# Reshaping a nanobody against a nuclear transport factor 2 family protein

The surface this nanobody covers is rich in methionine. It spans a helix, neighbouring strands and their loops, with a few charged side chains among the greasy ones. It belongs to our target, a nuclear transport factor 2 family protein from a Gammaproteobacteria bacterium.

Target sequence: MSRTSDIAEVRSIIEKYIQGSGTGDAELLRSIFHKDAVMMGAMGDDSMEGTPEPFFKMVDDAPPLLDSGADYLAEIVDIQVFGKAAIATLSEEGFFGMGFVDSFHLLNTDGEWKITSKVFNRD

Starting nanobody: QVQLQESGGGLVQAGGSLRLSCAASGSISRIKFVGWYRQAPGKQRELVAVIDDGGTNYADSVKGRFTISRDNAKNTVYLQMDSLRPEDTAVYYCNAILSYSEMELYWGQGTQVTVSS

A model of the two together, with the target as the first chain:
Amino acid sequence: MSRTSDIAEVRSIIEKYIQGSGTGDAELLRSIFHKDAVMMGAMGDDSMEGTPEPFFKMVDDAPPLLDSGADYLAEIVDIQVFGKAAIATLSEEGFFGMGFVDSFHLLNTDGEWKITSKVFNRD
Amino acid sequence: QVQLQESGGGLVQAGGSLRLSCAASGSISRIKFVGWYRQAPGKQRELVAVIDDGGTNYADSVKGRFTISRDNAKNTVYLQMDSLRPEDTAVYYCNAILSYSEMELYWGQGTQVTVSS
């Protein structure tokens, strides 16, 4: 019973990422990221390298995407579960007017899935 | 210390044009990302246009009428607003990201645009 539910649980975590981004809910975003999570990404020739904390602050400081005319849309491209580890891929548009492809790694600790890393590329 | 300052707002008749500027000053390198937002009385801020190294994007309500551009030598981003309508009346704000490593947003103080019918 728990094997097929693992994919659904990972999907639920990524859906909370989408919801948190769209509604400007930094608390929700903090709840789905592991405390030691990392966030890395390419912004053209530049990069973001570090933890998710700057991302959480930005979400908290900016107008919510869904209320700001940004036309935020996101689609889960892939989810793969490997026991207590998982990967997921998300395509986003309208994230502060930008598009991204995000790769996530997740870990299940004591029955709870958390995002341990996000690596992204600006379209 | 980095500061953003908007300018170029004012009163204009419907059909007219304005050019807003968002100038960055202080100890900065090149501006990485700039967004323009607007806020009408009693409404939330809404995104109008963005520019970064990957290009530009616009809200549907302003496409074809507004153009965002930048002058990296002056650390300044412009919003050219043509064919203005009364519903464009708002305080216009710019924000900027100067370093993606820290993802810190800087906001300007805002400039009023009023479009009379």

Every structure and binding effect here is computed, and none is measured. Numbering runs sequentially along each chain, with no antibody scheme. At each step, a script makes replacements in the working design, the best binder so far, and the variant is compared with it.

## 1. N57→L + Y100→H

The predicted outcome for N57→L + Y100→H is a large loss. In the starting binder, CDR2's N57 hydrogen-bonds to the backbone of target G97, while CDR3's Y100 rests against target M43 and D46. Leucine's side chain cannot make that bond, and histidine is smaller and more polar than tyrosine. The variant has no reliable pose, so these are only possible causes.

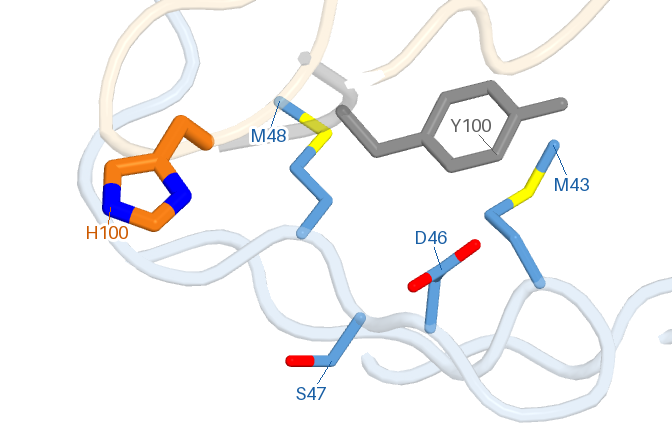
Y100→H overlaid on the earlier pose near target M43, D46, S47 and M48, with the old side chain gray, the new one orange and target residues blue. Dashes in these pictures mark polar contacts in a single prediction; the description keeps to bonds found in a majority of the models.

## 2. K32→N + E102→V

My prediction is that K32→N + E102→V weakens binding. K32 in CDR1 forms a salt bridge with target D46, whereas E102 in CDR3 only grazes target P54. The lost positive charge is a plausible culprit, but the replacements come together and the new pose is uncertain.

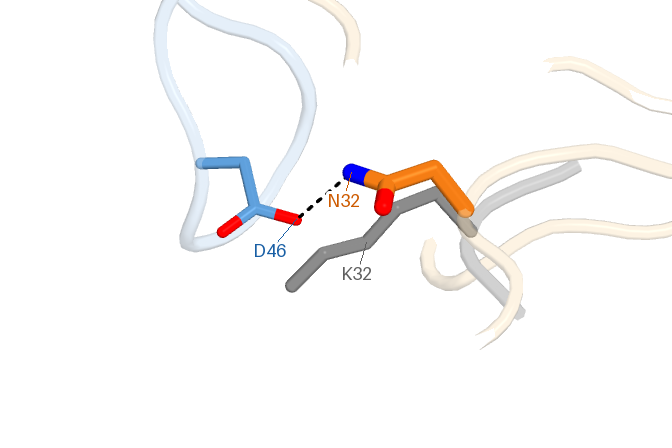
K32→N beside target D46.

## 3. Y100→S

With Y100→S, the binder is expected to bind worse. No trustworthy pose emerges, though serine is probably too short to cover target M43 and D46 as the ring does.

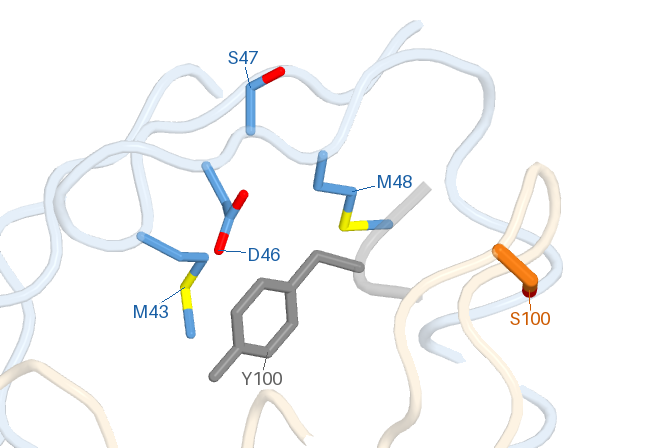
Y100→S overlaid on the earlier pose, near target M43, D46, S47 and M48.

## 4. N57→P + L105→M

Predicted affinity for N57→P + L105→M is about unaltered. Proline trades the hydrogen bond to target G97 for packing. In CDR3, methionine keeps leucine's contacts with target M58 and A62 and adds F96, while binder L47 and V50 lose some packing. Gains and losses may cancel, and the starting design stays in place.

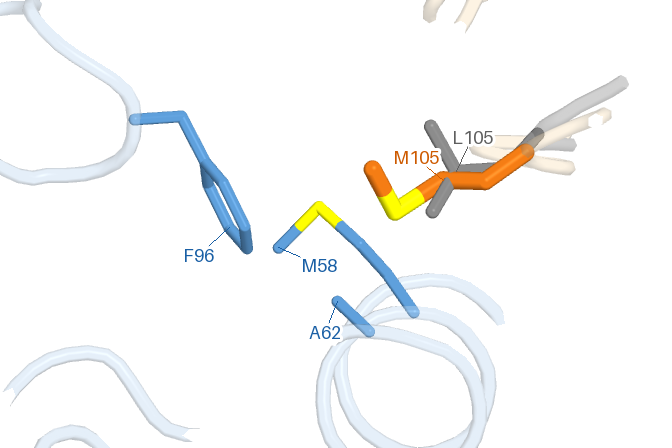
L105→M with target M58, A62 and F96.

## 5. Y100→F

Relative to the working design, Y100→F is predicted to bind worse. The ring still lies against target M43 and D46, although binder L47 loses touch with target A70. Only a hydroxyl is removed, and the contacts do not show why it matters.

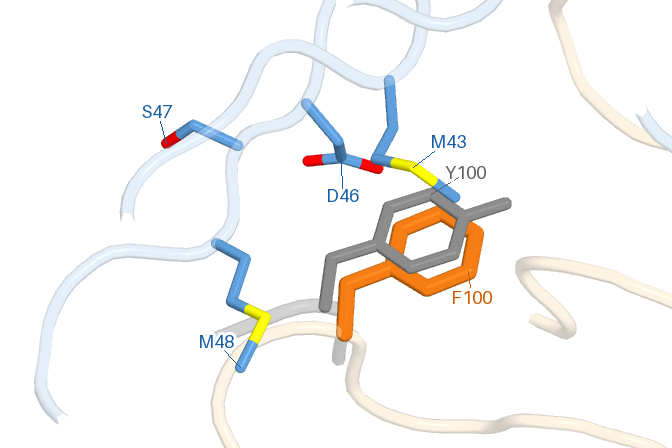
Y100→F with target M43, D46, S47 and M48.

## 6. S101→N + M103→L

The computed outcome for S101→N + M103→L is a gain. In CDR3, S101 has no stable partner, but asparagine reaches the backbone of target E49 with a hydrogen bond. Leucine retains methionine's contacts with target M48, P54 and M58 and adds F55, suggesting that its branched shape suits this hydrophobic patch. Either could be responsible, and both enter the working design.

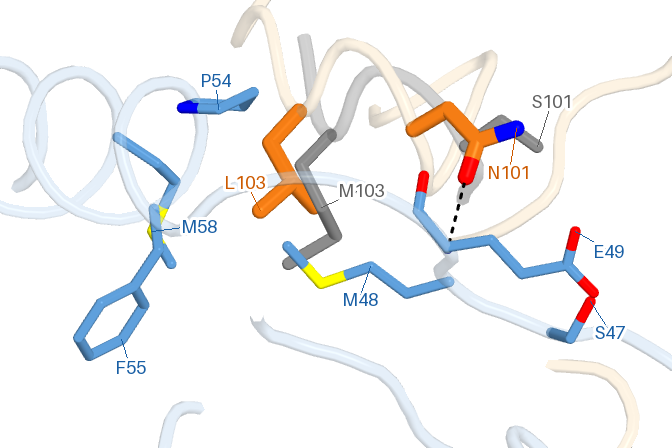
S101→N + M103→L among target S47, M48, E49, P54, F55 and M58.

## 7. F33→Y + E102→T

F33→Y + E102→T is expected to strengthen binding. In CDR1, tyrosine preserves the ring's packing against target F96 and M98 and adds a hydrogen bond to the F96 backbone. Threonine, like glutamate, merely brushes target P54. The new bond is the visible difference, though removing a charge could also help. Both replacements are carried forward.

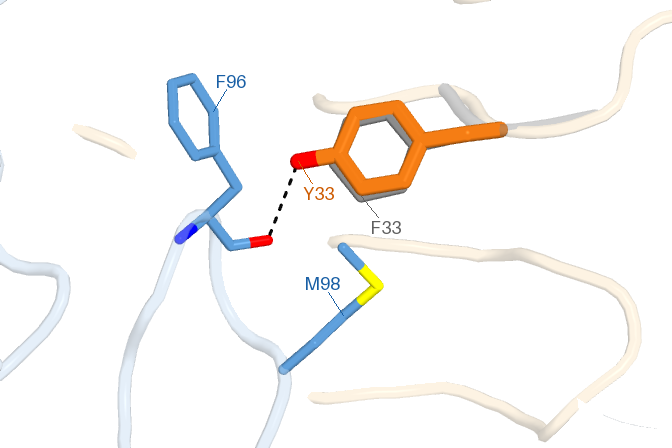
F33→Y against target F96 and M98.

## 8. N101→S + L103→W

Make N101→S + L103→W, and the binder is predicted to bind far worse. Serine gives up the hydrogen bond to target E49. Tryptophan reaches target M43 and F120 but leaves F55, and binder Y100 loses target M48. The bulky ring may disturb the loop's fit, though its effect cannot be separated from the lost bond.

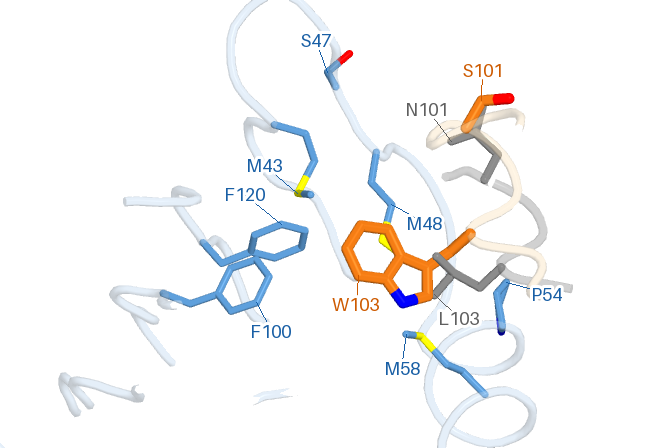
N101→S + L103→W with target M43, S47, M48, P54, M58 and F120.

## 9. V50→I + Y100→R

Modelled affinity for V50→I + Y100→R is badly compromised. Isoleucine in CDR2 sits closer against target G97 than valine does. Arginine, however, abandons tyrosine's packing on target M43, D46 and M48, only skimming S47 and M48, and binder N57 loses its hydrogen bond. A flexible, charged chain is plausibly a poor cover for methionines.

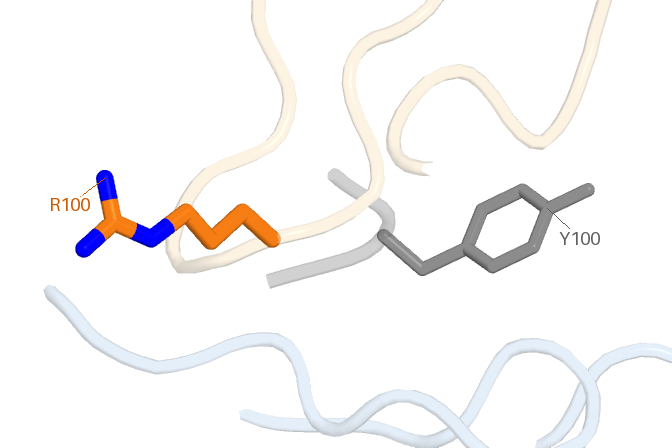
Y100→R, with the old binder overlaid on the new pose and no target residue near enough to draw.

## 10. T102→E + L103→W

Against the working design, T102→E + L103→W is expected to bind worse. Position 102 stays at the fringe of target P54. Tryptophan holds only P54, giving up leucine's contacts with target M48, F55 and M58, which again suggests that it is too large.

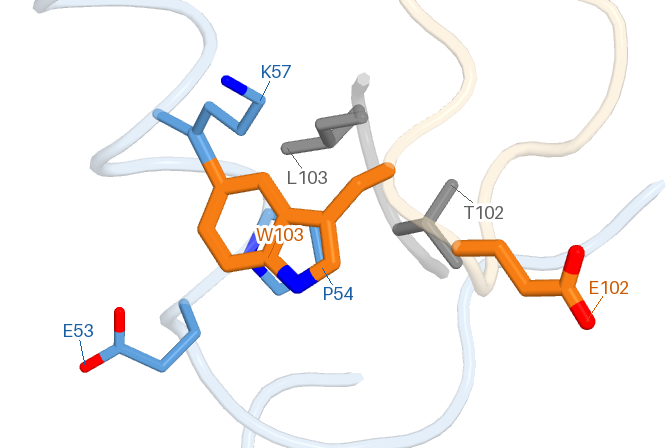
T102→E + L103→W near target E53, P54 and K57, with the old binder overlaid on the new pose.

## 11. G54→V

For G54→V, the predicted result is a gain. Glycine in CDR2 hardly reaches target R122, while valine packs against it. Arginine has a hydrocarbon stem beneath its charged tip, so a small hydrophobic neighbour can plausibly bury surface beside the salt bridge from binder D52. V54 joins the working design.

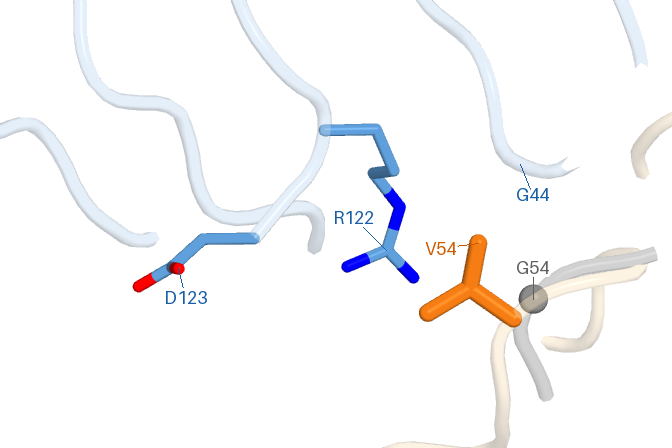
G54→V with target G44, R122 and D123.

## 12. L103→Y

My expectation is that L103→Y weakens binding. Tyrosine keeps target P54 and M58, reaches K57 and hydrogen-bonds to D61, but leaves M48 and F55. Binder Y100 and L105 also lose packing. Apparently a new polar contact does not repay a poorer hydrophobic fit.

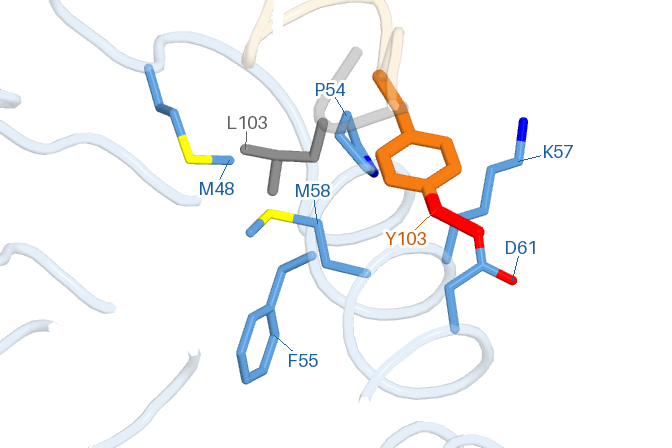
L103→Y among target M48, P54, F55, K57, M58 and D61.

## 13. Y100→M + L103→M

With Y100→M + L103→M, the binder is predicted to bind worse. M100 keeps target M43 and D46 but drops M48, and M48 is all that M103 retains of leucine's patch. Binder D53 also ends up near target D46, a like charge. Being hydrophobic seems insufficient without the matching shape.

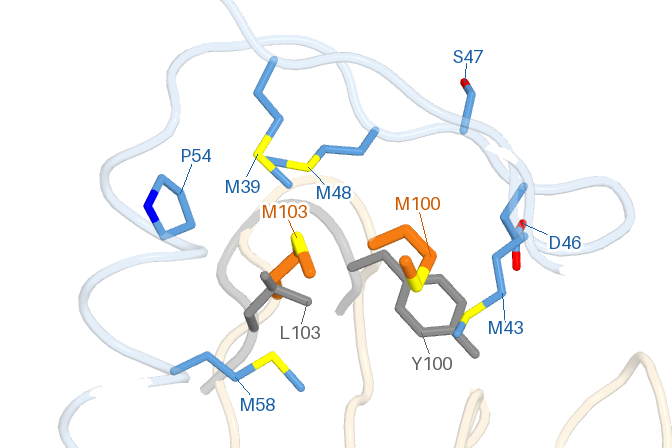
Y100→M + L103→M with target M43, D46, M48, P54 and M58.

## 14. D52→H

Predicted affinity for D52→H is severely compromised. Histidine in CDR2 leans on target M98 and gives up aspartate's salt bridge to R122, and binder V54 loses its packing there too. Binder D53 and Y100 pick up polar contacts with R122, but these appear to be poor substitutes.

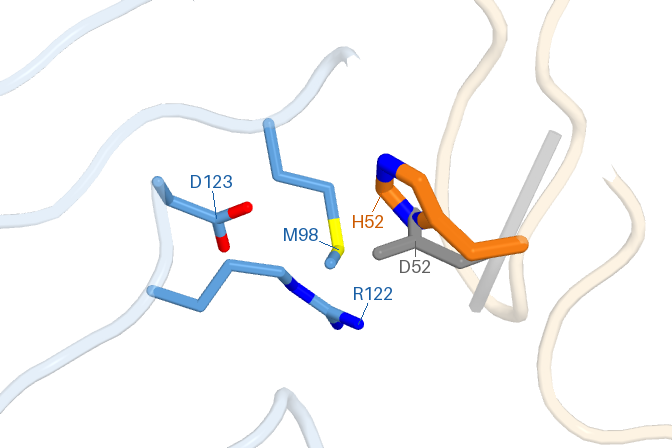
D52→H near target M98, R122 and D123.

## 15. Y100→V

Compared with the working design, Y100→V is predicted to bind worse. Valine still touches target M43, D46 and M48, and adds S47. Yet binder L105 loses target A62, and binder D53 approaches the like-charged target D46. The smaller side chain may let the binder settle less favorably.

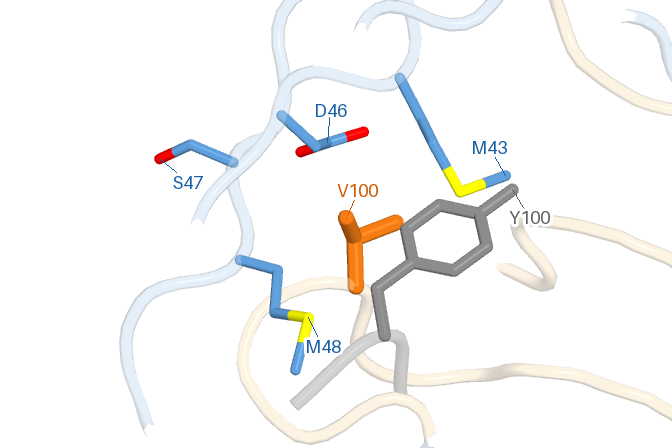
Y100→V with target M43, D46, S47 and M48.

## 16. D52→R + N101→S

The computed outcome for D52→R + N101→S is a large loss. Arginine finds target M98 and the D123 backbone, but puts a positive charge beside R122 where there was a salt bridge. Serine forfeits the bond to target E49, and binder V50, V54 and N57 lose contacts. Charge reversal probably contributes, consistent with step 14.

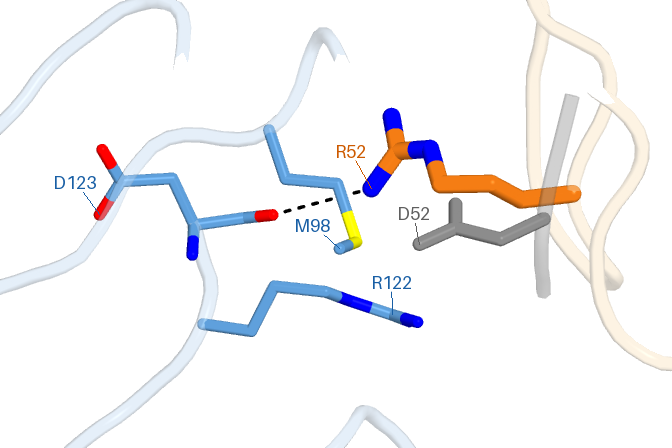
D52→R near target M98, R122 and D123.

## 17. N57→V + Y100→F

I predict that N57→V + Y100→F weakens binding. Valine cannot keep the hydrogen bond to target G97, and phenylalanine holds target M43 and D46 but loses M48. Y100→F alone is unfavorable in step 5, so valine's share is unclear.

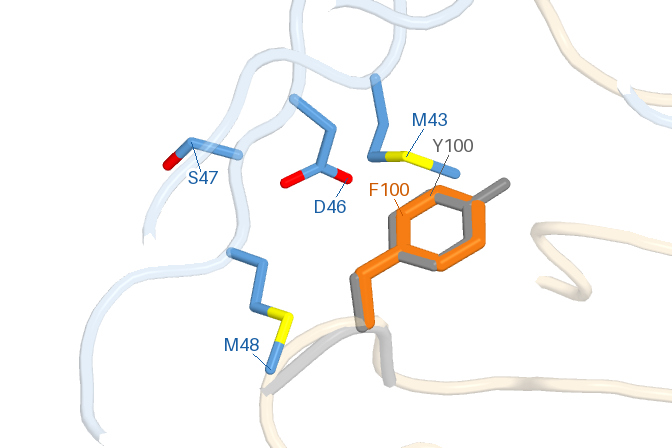
Y100→F beside target M43, D46, S47 and M48.

## 18. Y33→S

If Y33→S is made, the binder is expected to bind worse. Both the packing on target F96 and M98 and the hydrogen bond to the F96 backbone disappear. Serine has a hydroxyl too, but presumably needs the ring's reach to deliver it.

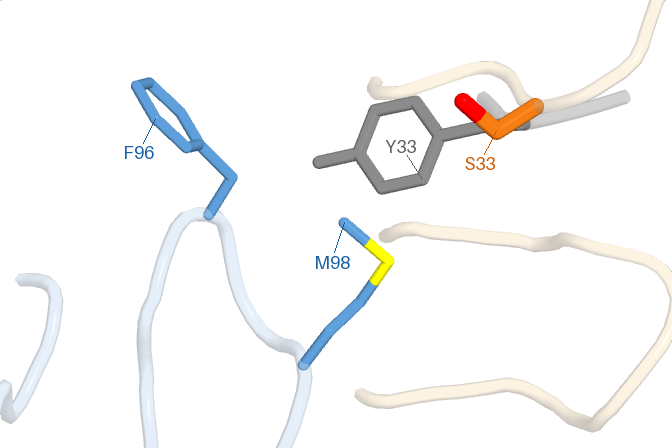
Y33→S with target F96 and M98.

## 19. V50→L + T102→L

Modelled affinity for V50→L + T102→L is strongly compromised. Position 50 still sits against target G97, and position 102 still grazes target P54. Binder D53 comes near the like-charged target D46, but the contacts otherwise leave so large a drop unexplained.

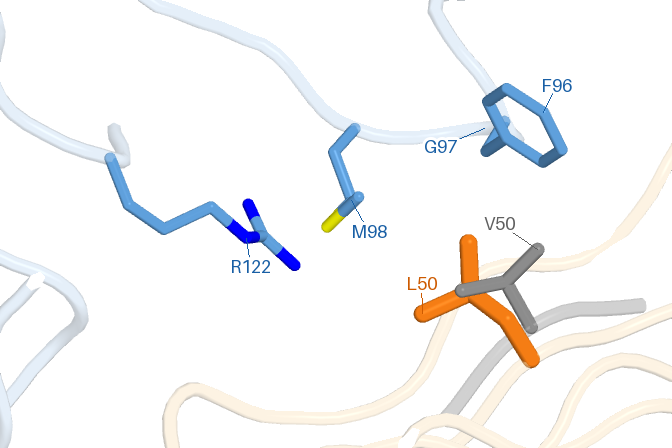
V50→L with target F96, G97, M98 and R122.

## What this target wants

The best design comes from step 11 and carries F33→Y + G54→V + S101→N + E102→T + M103→L. It is predicted to bind far better than the start, with a confidently modelled interface.

Final nanobody: QVQLQESGGGLVQAGGSLRLSCAASGSISRIKYVGWYRQAPGKQRELVAVIDDVGTNYADSVKGRFTISRDNAKNTVYLQMDSLRPEDTAVYYCNAILSYNTLELYWGQGTQVTVSS

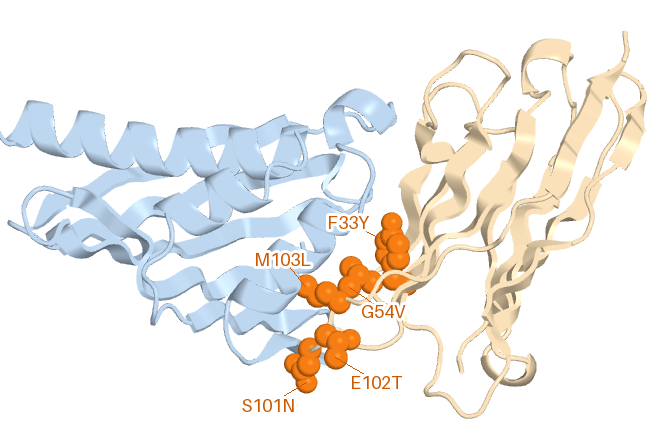
The final complex, with the target pale blue, the binder pale orange and side chains that differ from the start as orange spheres.

In CDR3, the predictions favor tyrosine at 100, covering target M43, D46 and M48; even phenylalanine falls short. They favor leucine at 103 for target M48, P54, F55 and M58, alongside asparagine at 101 for the target E49 backbone. Binder L105 extends the hydrophobic cover to target A62 and F96.

In CDR1 and CDR2, they favor tyrosine at 33 for packing and hydrogen bonding at target F96, and aspartate at 52 with valine at 54 around target R122. Binder K32, paired with target D46, and N57, bonded to target G97, look worth keeping, although neither is tested alone.

The predictions argue against large aromatics at 103, shrinking 33, swapping out the tyrosine at 100, and losing or reversing the charge at 52. Enlarging binder V50 also looks risky, though that evidence comes only from paired replacements.